# How a minibinder's sheet meets a nucleotidyltransferase domain

The starting design is an 87-residue minibinder that lays three strands, a loop and part of a helix against its target, a bacterial polymerase beta nucleotidyltransferase domain-containing protein.

Target sequence: MKLEYDKEKLNKLCAKNRISYLGVFGSQARNEADINSDIDLLVEFFETPSLLKHVGIEYEFSENLFGNRKVDLITKRSLNKYIAPYVAKDLITLYESK

Starting binder: SYESENFEIEVLRESPDLFRIVVLSFRSGDVFSLRLPAKTELEAARKYAAAVREKAEEAAGEGWSPADVQELRDVADFALDTVEANQ

Folding the sequences together gives this model.
Amino acid sequence: MKLEYDKEKLNKLCAKNRISYLGVFGSQARNEADINSDIDLLVEFFETPSLLKHVGIEYEFSENLFGNRKVDLITKRSLNKYIAPYVAKDLITLYESK
Amino acid sequence: SYESENFEIEVLRESPDLFRIVVLSFRSGDVFSLRLPAKTELEAARKYAAAVREKAEEAAGEGWSPADVQELRDVADFALDTVEANQ
């Protein structure tokens, strides 16, 4: 994976937003991304946020960690069962709380 | 945000000509998000509903379960109906 990010900032954003797990999948994980590619993140929360809070967290990752590149923050629960096997195949862990 | 017994929706303006519409289904836990070039919420909702309906017909042709196909149609209807009601 060639995706660059500030690991300390990532850890703080995850802790702040009560994230238990964060992984990257899709083109970033497969080394098929270019500078304009979206960043696909799989997330698990200790406590499910409201939809508005979820989107806000997505924007925090985009603005504070990934230089305003578009981020799709997808929960494991919301993975469509027809695409979940492809996500599992590519998944690279970025953060996991104890 | 707006909520029914079956869905929650957020409509967000990301720039003057770009909206994001996100629908959560309480039945499946699935989230249906799209970014729509549009100047108004109503234009965005119409584009959202059209795109999701197209996905529903593709899913039917690919052998998705009737319940999952119907969910996509319901998502489309919910998003458009909710935005229209709040104009």

The binder's first two strands face a target helix. Binder residues E8, E10, V22 and L24 surround the target's L51, while L12, E14 and R20 meet target residues V55, Y59 and E58 further along. On the third strand, V31 rests on the target's S78, and R35 lies by the target's K70 and D72. Beyond the sheet, binder residues W64, S65 and D68 engage the target's N80 to Y82 segment.

Every structure and outcome here is a computational prediction, with nothing measured in the lab. Each variant is made from the best design so far, called the parent, and compared with it.

## The face of the sheet

The first variant combines V to I at position 22 with R to K at position 35, and predicted binding is reduced. In the parent, V22 on the second strand touches the target's L51, while R35 forms a salt bridge with the target's D72 beside the like-charged K70. Both replacements are conservative, yet the variant cannot be placed reliably on the target, so its contacts offer no explanation.

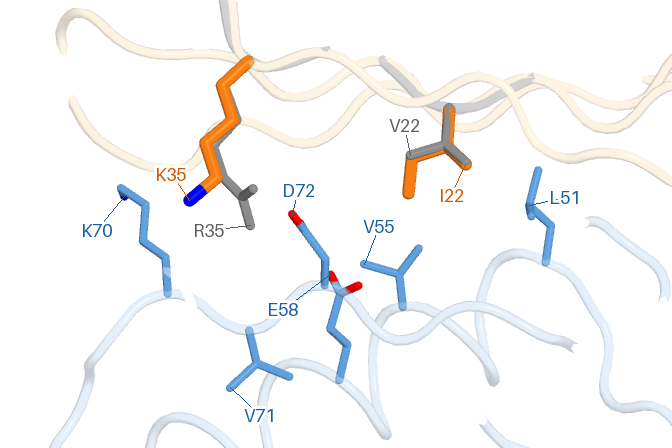
V to I at position 22 and R to K at position 35, overlaid on the parent's pose, with old side chains gray, new ones orange and target residues including L51, K70 and D72 blue. Here and below, any dashes link polar atoms that lie close in one sampled model; some don't hold up in repeat predictions, and the text doesn't count them.

With E to V at position 10 and L to I at position 24, predicted binding is essentially unchanged. V10 on the first strand touches the target's L51 and L52 as the glutamate does, and I24 on the second keeps the leucine's contact with L51. These branched hydrophobic residues seem tolerated together, but the parent stays.

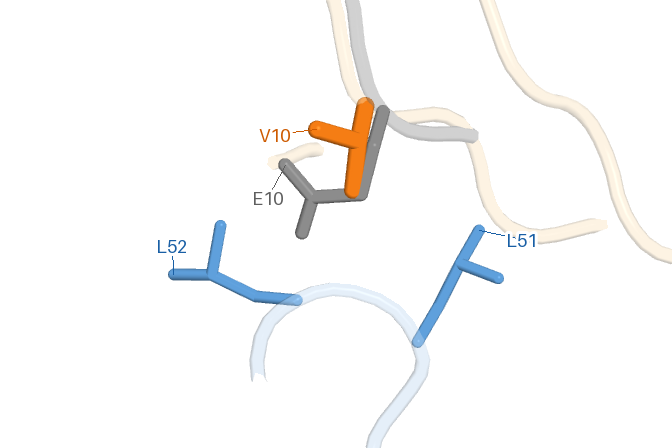
E to V at position 10, beside the target's L51 and L52.

Pairing E to A at position 10 with R to V at position 35 reduces predicted binding. No dependable pose emerges. Alanine offers less surface to the target's L51 and L52, and valine cannot make arginine's salt bridge with the target's D72, so either replacement could contribute.

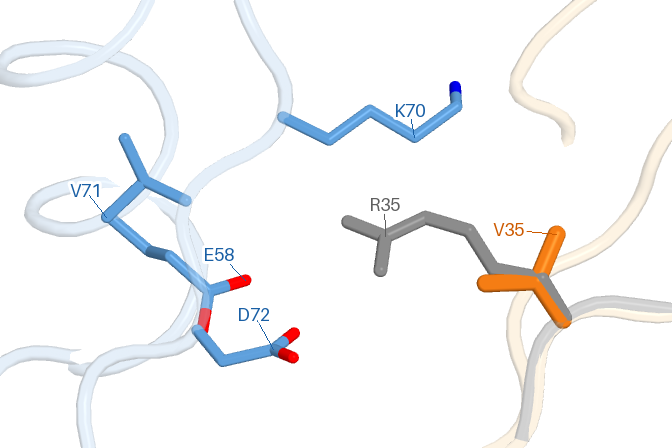
R to V at position 35, overlaid on the parent's pose near the target's E58, K70, V71 and D72.

E to Q at position 14 comes with L to F at position 24, and predicted binding is reduced. The parent's E14, on the first strand, hydrogen bonds to the target's Y59, and L24 lies against the target's L51. Glutamine might be a weaker partner for the tyrosine hydroxyl, or phenylalanine might crowd the leucine, but the variant's placement is too uncertain to tell.

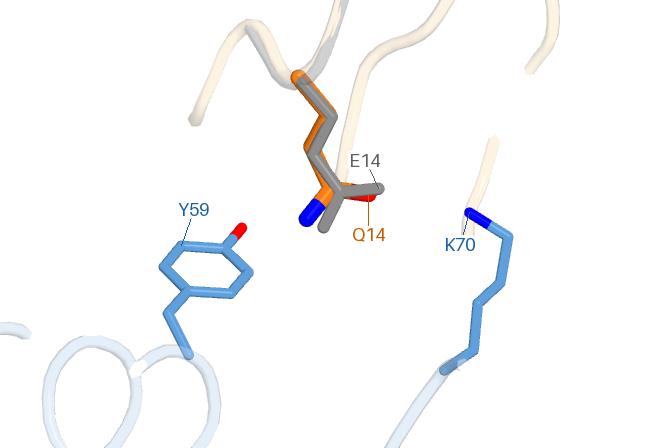
E to Q at position 14, overlaid on the parent's pose near the target's Y59 and K70.

On its own, E to L at position 10 improves predicted binding. L10 keeps the contacts with the target's L51 and L52 and also reaches V55, which the binder's L12 stops touching. The likely benefit is that a greasy patch is now covered by a greasy side chain, without the cost of holding a charge against it. The shorter valine tried earlier does not reach V55. This variant becomes the parent.

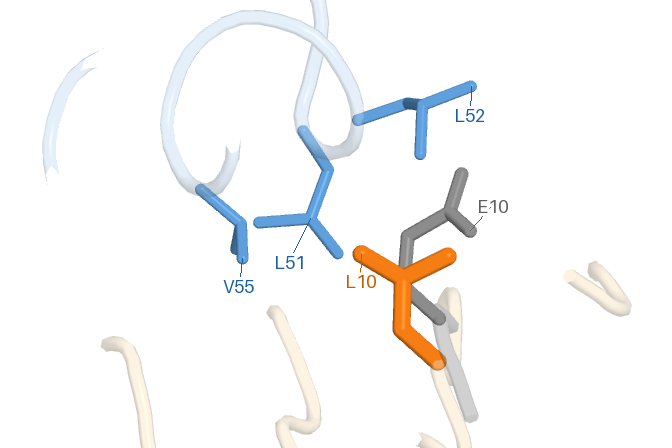
E to L at position 10, with the target's L51, L52 and V55.

## The binder's helices and outer strands

A to E at position 67 leaves predicted binding about the same. This position in the binder's second helix makes no lasting contact with the target as either residue. Elsewhere, the salt bridge from binder R35 to target D72 disappears, which suggests that this bridge is not essential. The replacement is not kept.

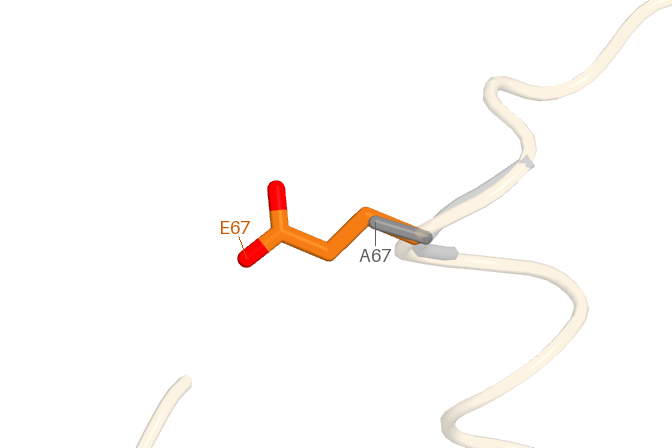
A to E at position 67, with no target residue near enough to show.

The next variant carries E to V at position 8 and V to S at position 31, and its predicted binding is reduced. In the parent, E8 on the first strand leans on the target's L51, and V31 on the third leans on the target's S78. Shortening both side chains may loosen both edges of the sheet, though there is no trustworthy pose to confirm it.

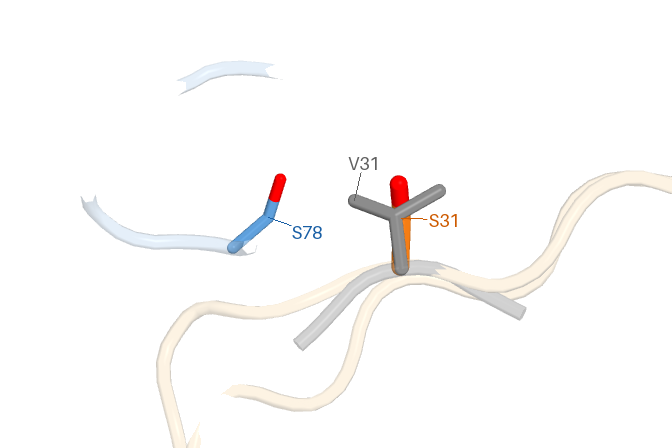
V to S at position 31, overlaid on the parent's pose beside the target's S78.

Together, L to M at position 10 and S to K at position 28 reduce predicted binding. M10 touches the same target residues as leucine: L51, L52 and V55. In a binder loop, S28 only grazes the target's R77, whereas K28 rests against it and makes a backbone hydrogen bond. The binder's D30 also gains contacts with target T75 and R77, and its E8 gains a hydrogen bond to the backbone of target L51. However, binder residues L12 and E14 both let go of the target's Y59. The sheet may be settling differently, with gains that fail to repay the losses.

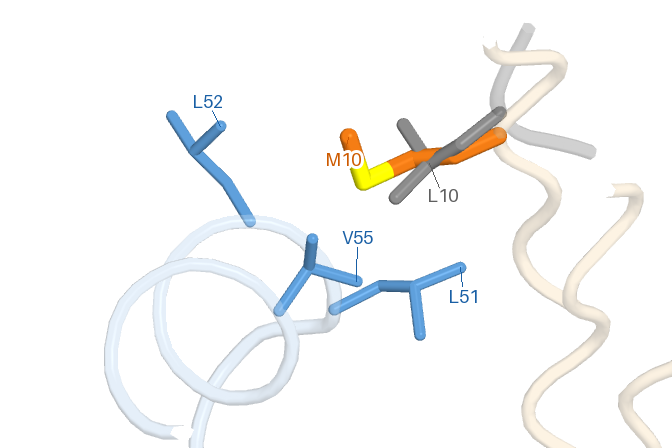
L to M at position 10, with the target's L51, L52 and V55.

When E to L at position 8 joins D to A at position 68, predicted binding is greatly reduced. The parent's D68, in the second helix, forms a salt bridge with the target's K81 and a hydrogen bond with its Y82, and an alanine side chain can do neither. That is a plausible cost, but the residue at position 8, next to target L51, changes too, and the variant has no reliable pose.

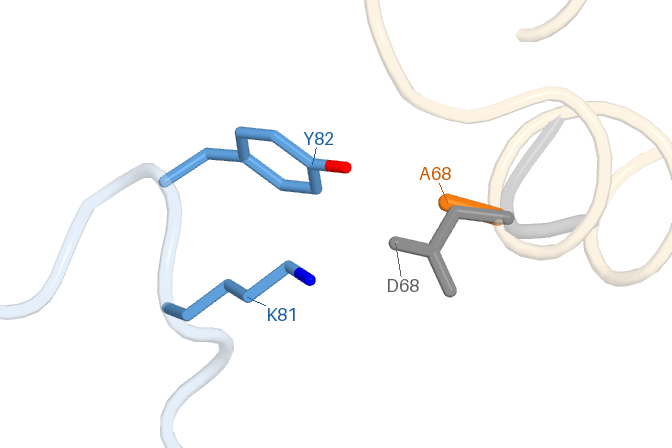
D to A at position 68, overlaid on the parent's pose near the target's K81 and Y82.

A to K at position 60 and E to Q at position 62 make no real difference to predicted binding. Both sit in the binder's first helix, without stable target contacts before or after. Making this surface more positive appears to matter little, and the parent is retained.

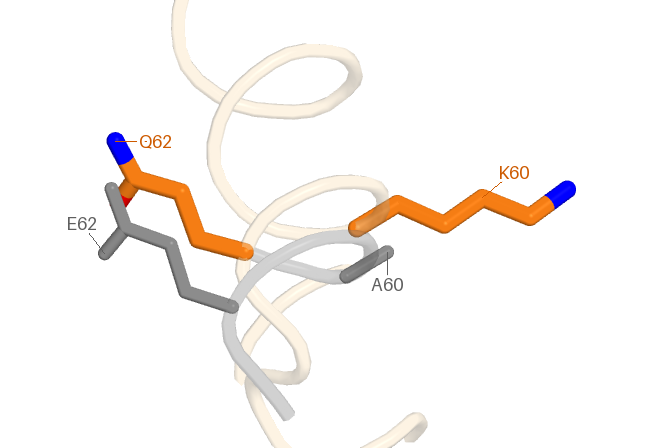
A to K at position 60 and E to Q at position 62, with no target residue close enough to draw.

Combining E to D at position 8 with E to Q at position 14 sharply reduces predicted binding. In this parent, E8 touches the target's L51, while E14 hydrogen bonds to the target's Y59 and forms a salt bridge with its K70. The variant's pose is unresolved. Aspartate keeps the charge but loses reach, and glutamine keeps the reach but loses charge, so either property may matter.

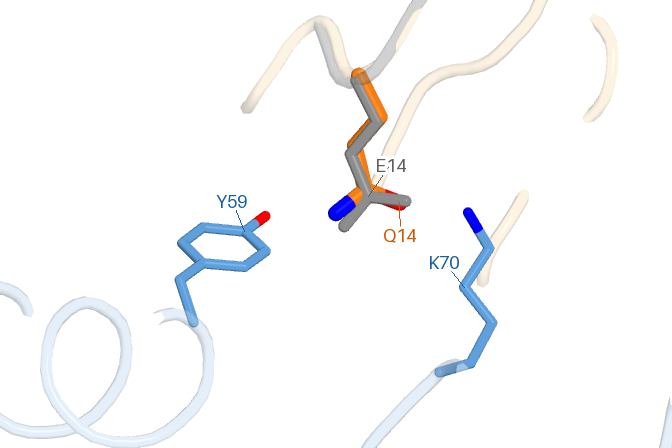
E to Q at position 14, set on the parent's pose with the target's Y59 and K70.

For E to L at position 14 plus G to E at position 29, predicted binding is greatly reduced, and no convincing complex is modelled. Leucine cannot reproduce E14's polar links to the target's Y59 and K70. G29, on the third strand, only brushes the target's R77 and S78, but glycine permits backbone shapes that other residues resist, so replacing it might distort the binder itself.

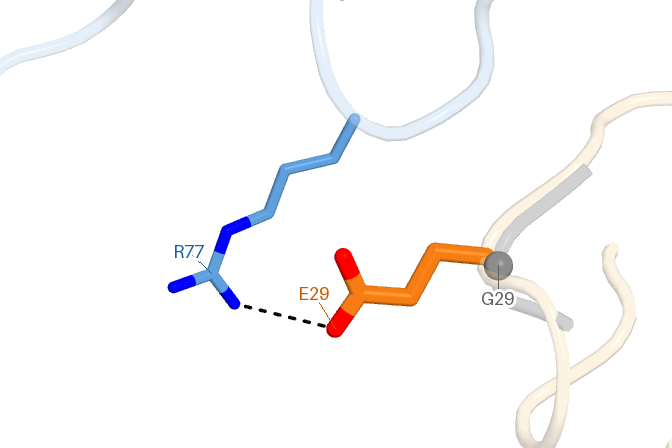
G to E at position 29, overlaid on the parent's pose beside the target's R77.

## The middle strand, the third strand and the tryptophan loop

R to Y at position 20, together with D to S at position 30, improves predicted binding. On the middle strand, R20's salt bridge with the target's E58 gives way to a hydrogen bond and packing from Y20. On the third strand, D30 only skims target residues R77 to N80, whereas S30 hydrogen bonds to the backbone of R77 and sits against S78.

The neighbours adjust too. Binder V31 trades its packing against target S78 for a backbone hydrogen bond, and binder V22 reaches target V55. Meanwhile the binder's R35 loses its salt bridge to D72, and its D68 loses the hydrogen bond to Y82. A small, neutral serine may let the third strand sit more snugly, although its effect cannot be separated from the tyrosine's. Both replacements pass into the new parent.

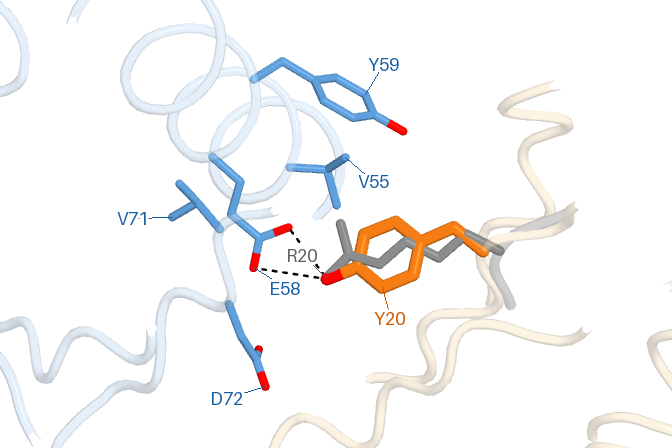
R to Y at position 20, with the target's V55, E58, Y59, V71 and D72.

With E to W at position 8 and G to I at position 29, predicted binding is steeply reduced. The parent's E8 touches the target's L51, and G29 lies at the fringe of the target's T75, R77 and S78. Both replacements add considerable bulk, so crowding or backbone strain is possible, but the variant cannot be positioned with any certainty.

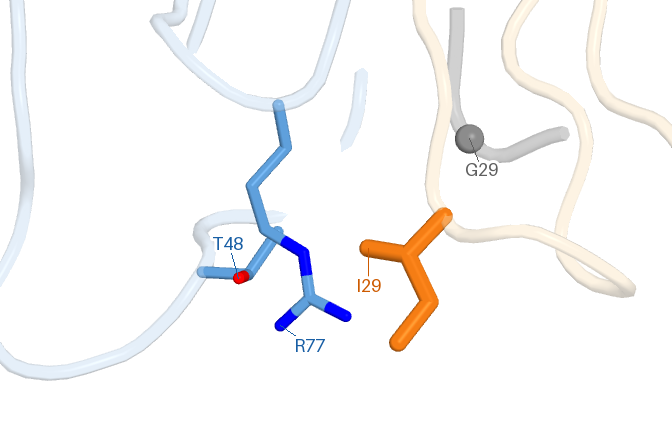
G to I at position 29, overlaid on the parent's pose near the target's T48 and R77.

A single replacement, W to E at position 64, reduces predicted binding. From its loop, the tryptophan spreads across the target's N80, Y82 and I83. Glutamate touches only Y82, and the binder's neighbouring S65 loses its backbone hydrogen bond to that residue. The broad aromatic ring probably both covers this patch and holds the loop in position.

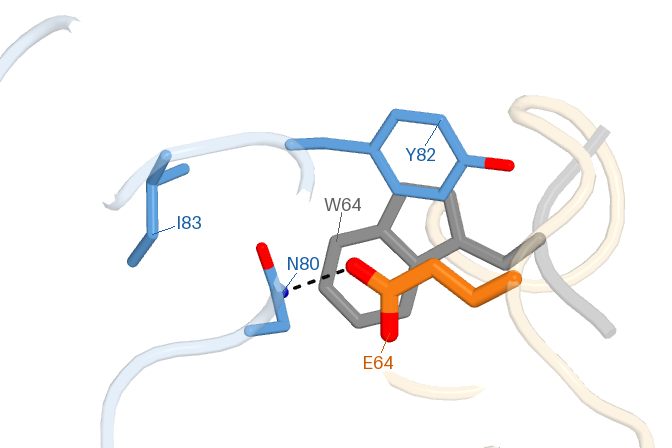
W to E at position 64, with the target's N80, Y82 and I83.

L to V at position 24, also made alone, reduces predicted binding. Both residues touch the target's L51, so the contacts do not explain the difference. Valine is one carbon smaller and may fill the space less well, which would fit the apparent tolerance for isoleucine earlier.

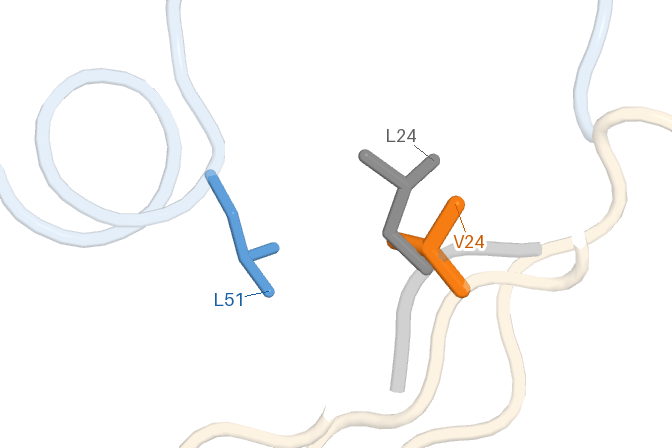
L to V at position 24, beside the target's L51.

A variant with Y to F at position 20 and R to E at position 35 has greatly reduced predicted binding. Phenylalanine lacks the hydroxyl that tyrosine can offer the target's E58. At position 35, the parent's arginine lies against the target's K70, so reversing its charge might look attractive, but the target's acidic D72 is also nearby and could repel a glutamate. With no credible pose, both explanations remain tentative.

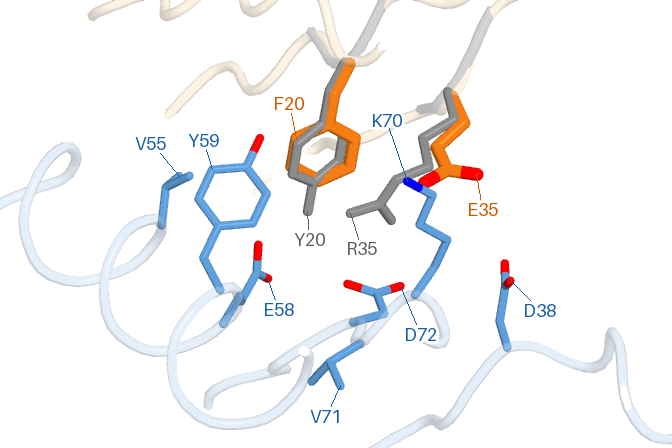
Y to F at position 20 and R to E at position 35, overlaid on the parent's pose among target residues including D38, E58, K70 and D72.

Y to R at position 20 is paired with V to M at position 22, and predicted binding is improved. The restored R20 forms its salt bridge with the target's E58 in place of tyrosine's hydrogen bond and packing. M22 keeps valine's contacts with the target's L51 and V55 and extends to H54, suggesting that a long, flexible side chain follows this helix better than a short, branched one.

On the first strand, E8 gains contact with target S50 and a hydrogen bond to the backbone of target L51, and L12 moves from target Y59 to V55. The binder's L10 loses target L52, and its E14 loses the hydrogen bond to Y59. Neither replacement is tested alone, and both are carried forward.

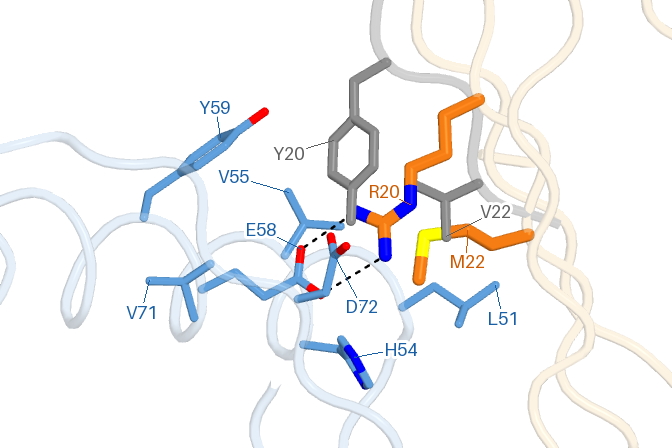
Y to R at position 20 and V to M at position 22, with target residues including L51, H54, V55 and E58.

## The whole interface

The best design overall differs from the start by E to L at position 10, V to M at position 22 and D to S at position 30. Its predicted binding is greatly improved over the starting design, and its interface is modelled with confidence.

Final binder: SYESENFEILVLRESPDLFRIMVLSFRSGSVFSLRLPAKTELEAARKYAAAVREKAEEAAGEGWSPADVQELRDVADFALDTVEANQ

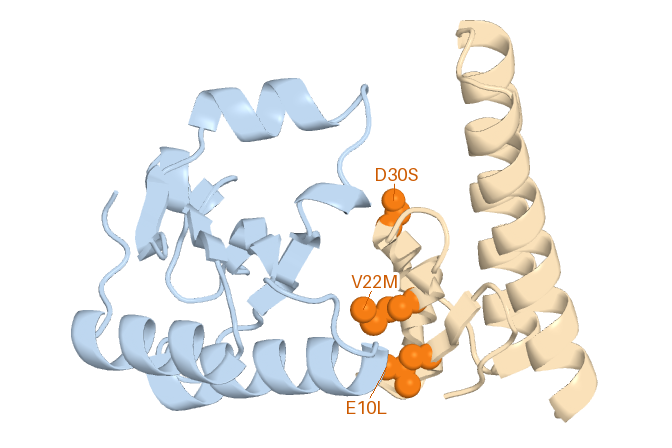
The final complex, with the target pale blue, the binder pale orange and side chains that differ from the start shown as orange spheres.

The predictions favor hydrophobic cover for the target helix around L51, H54 and V55. Leucine at binder positions 10 and 24 has the most direct support, with M22 and L12 completing the patch. They also favor a broad aromatic side chain at position 64, against the target's N80 and Y82.

Around these patches, the favored design makes polar contacts. Binder E8 and S30 hydrogen bond to the target backbone at L51 and R77, and V31 makes a backbone hydrogen bond with target S78. Arginines at positions 20 and 35 pair with the target's E58 and D72, although tyrosine also appears workable at 20.

The clearest things to avoid are glutamate at positions 10 or 64 and the smaller valine at 24. The predictions also favor leaving the binder's E8, E14, G29, V31, R35 and D68 alone: every variant replacing one has reduced predicted binding, though always alongside another replacement. Changing the charge at helix positions 60, 62 and 67, which make no steady contact with the target, brings no predicted benefit.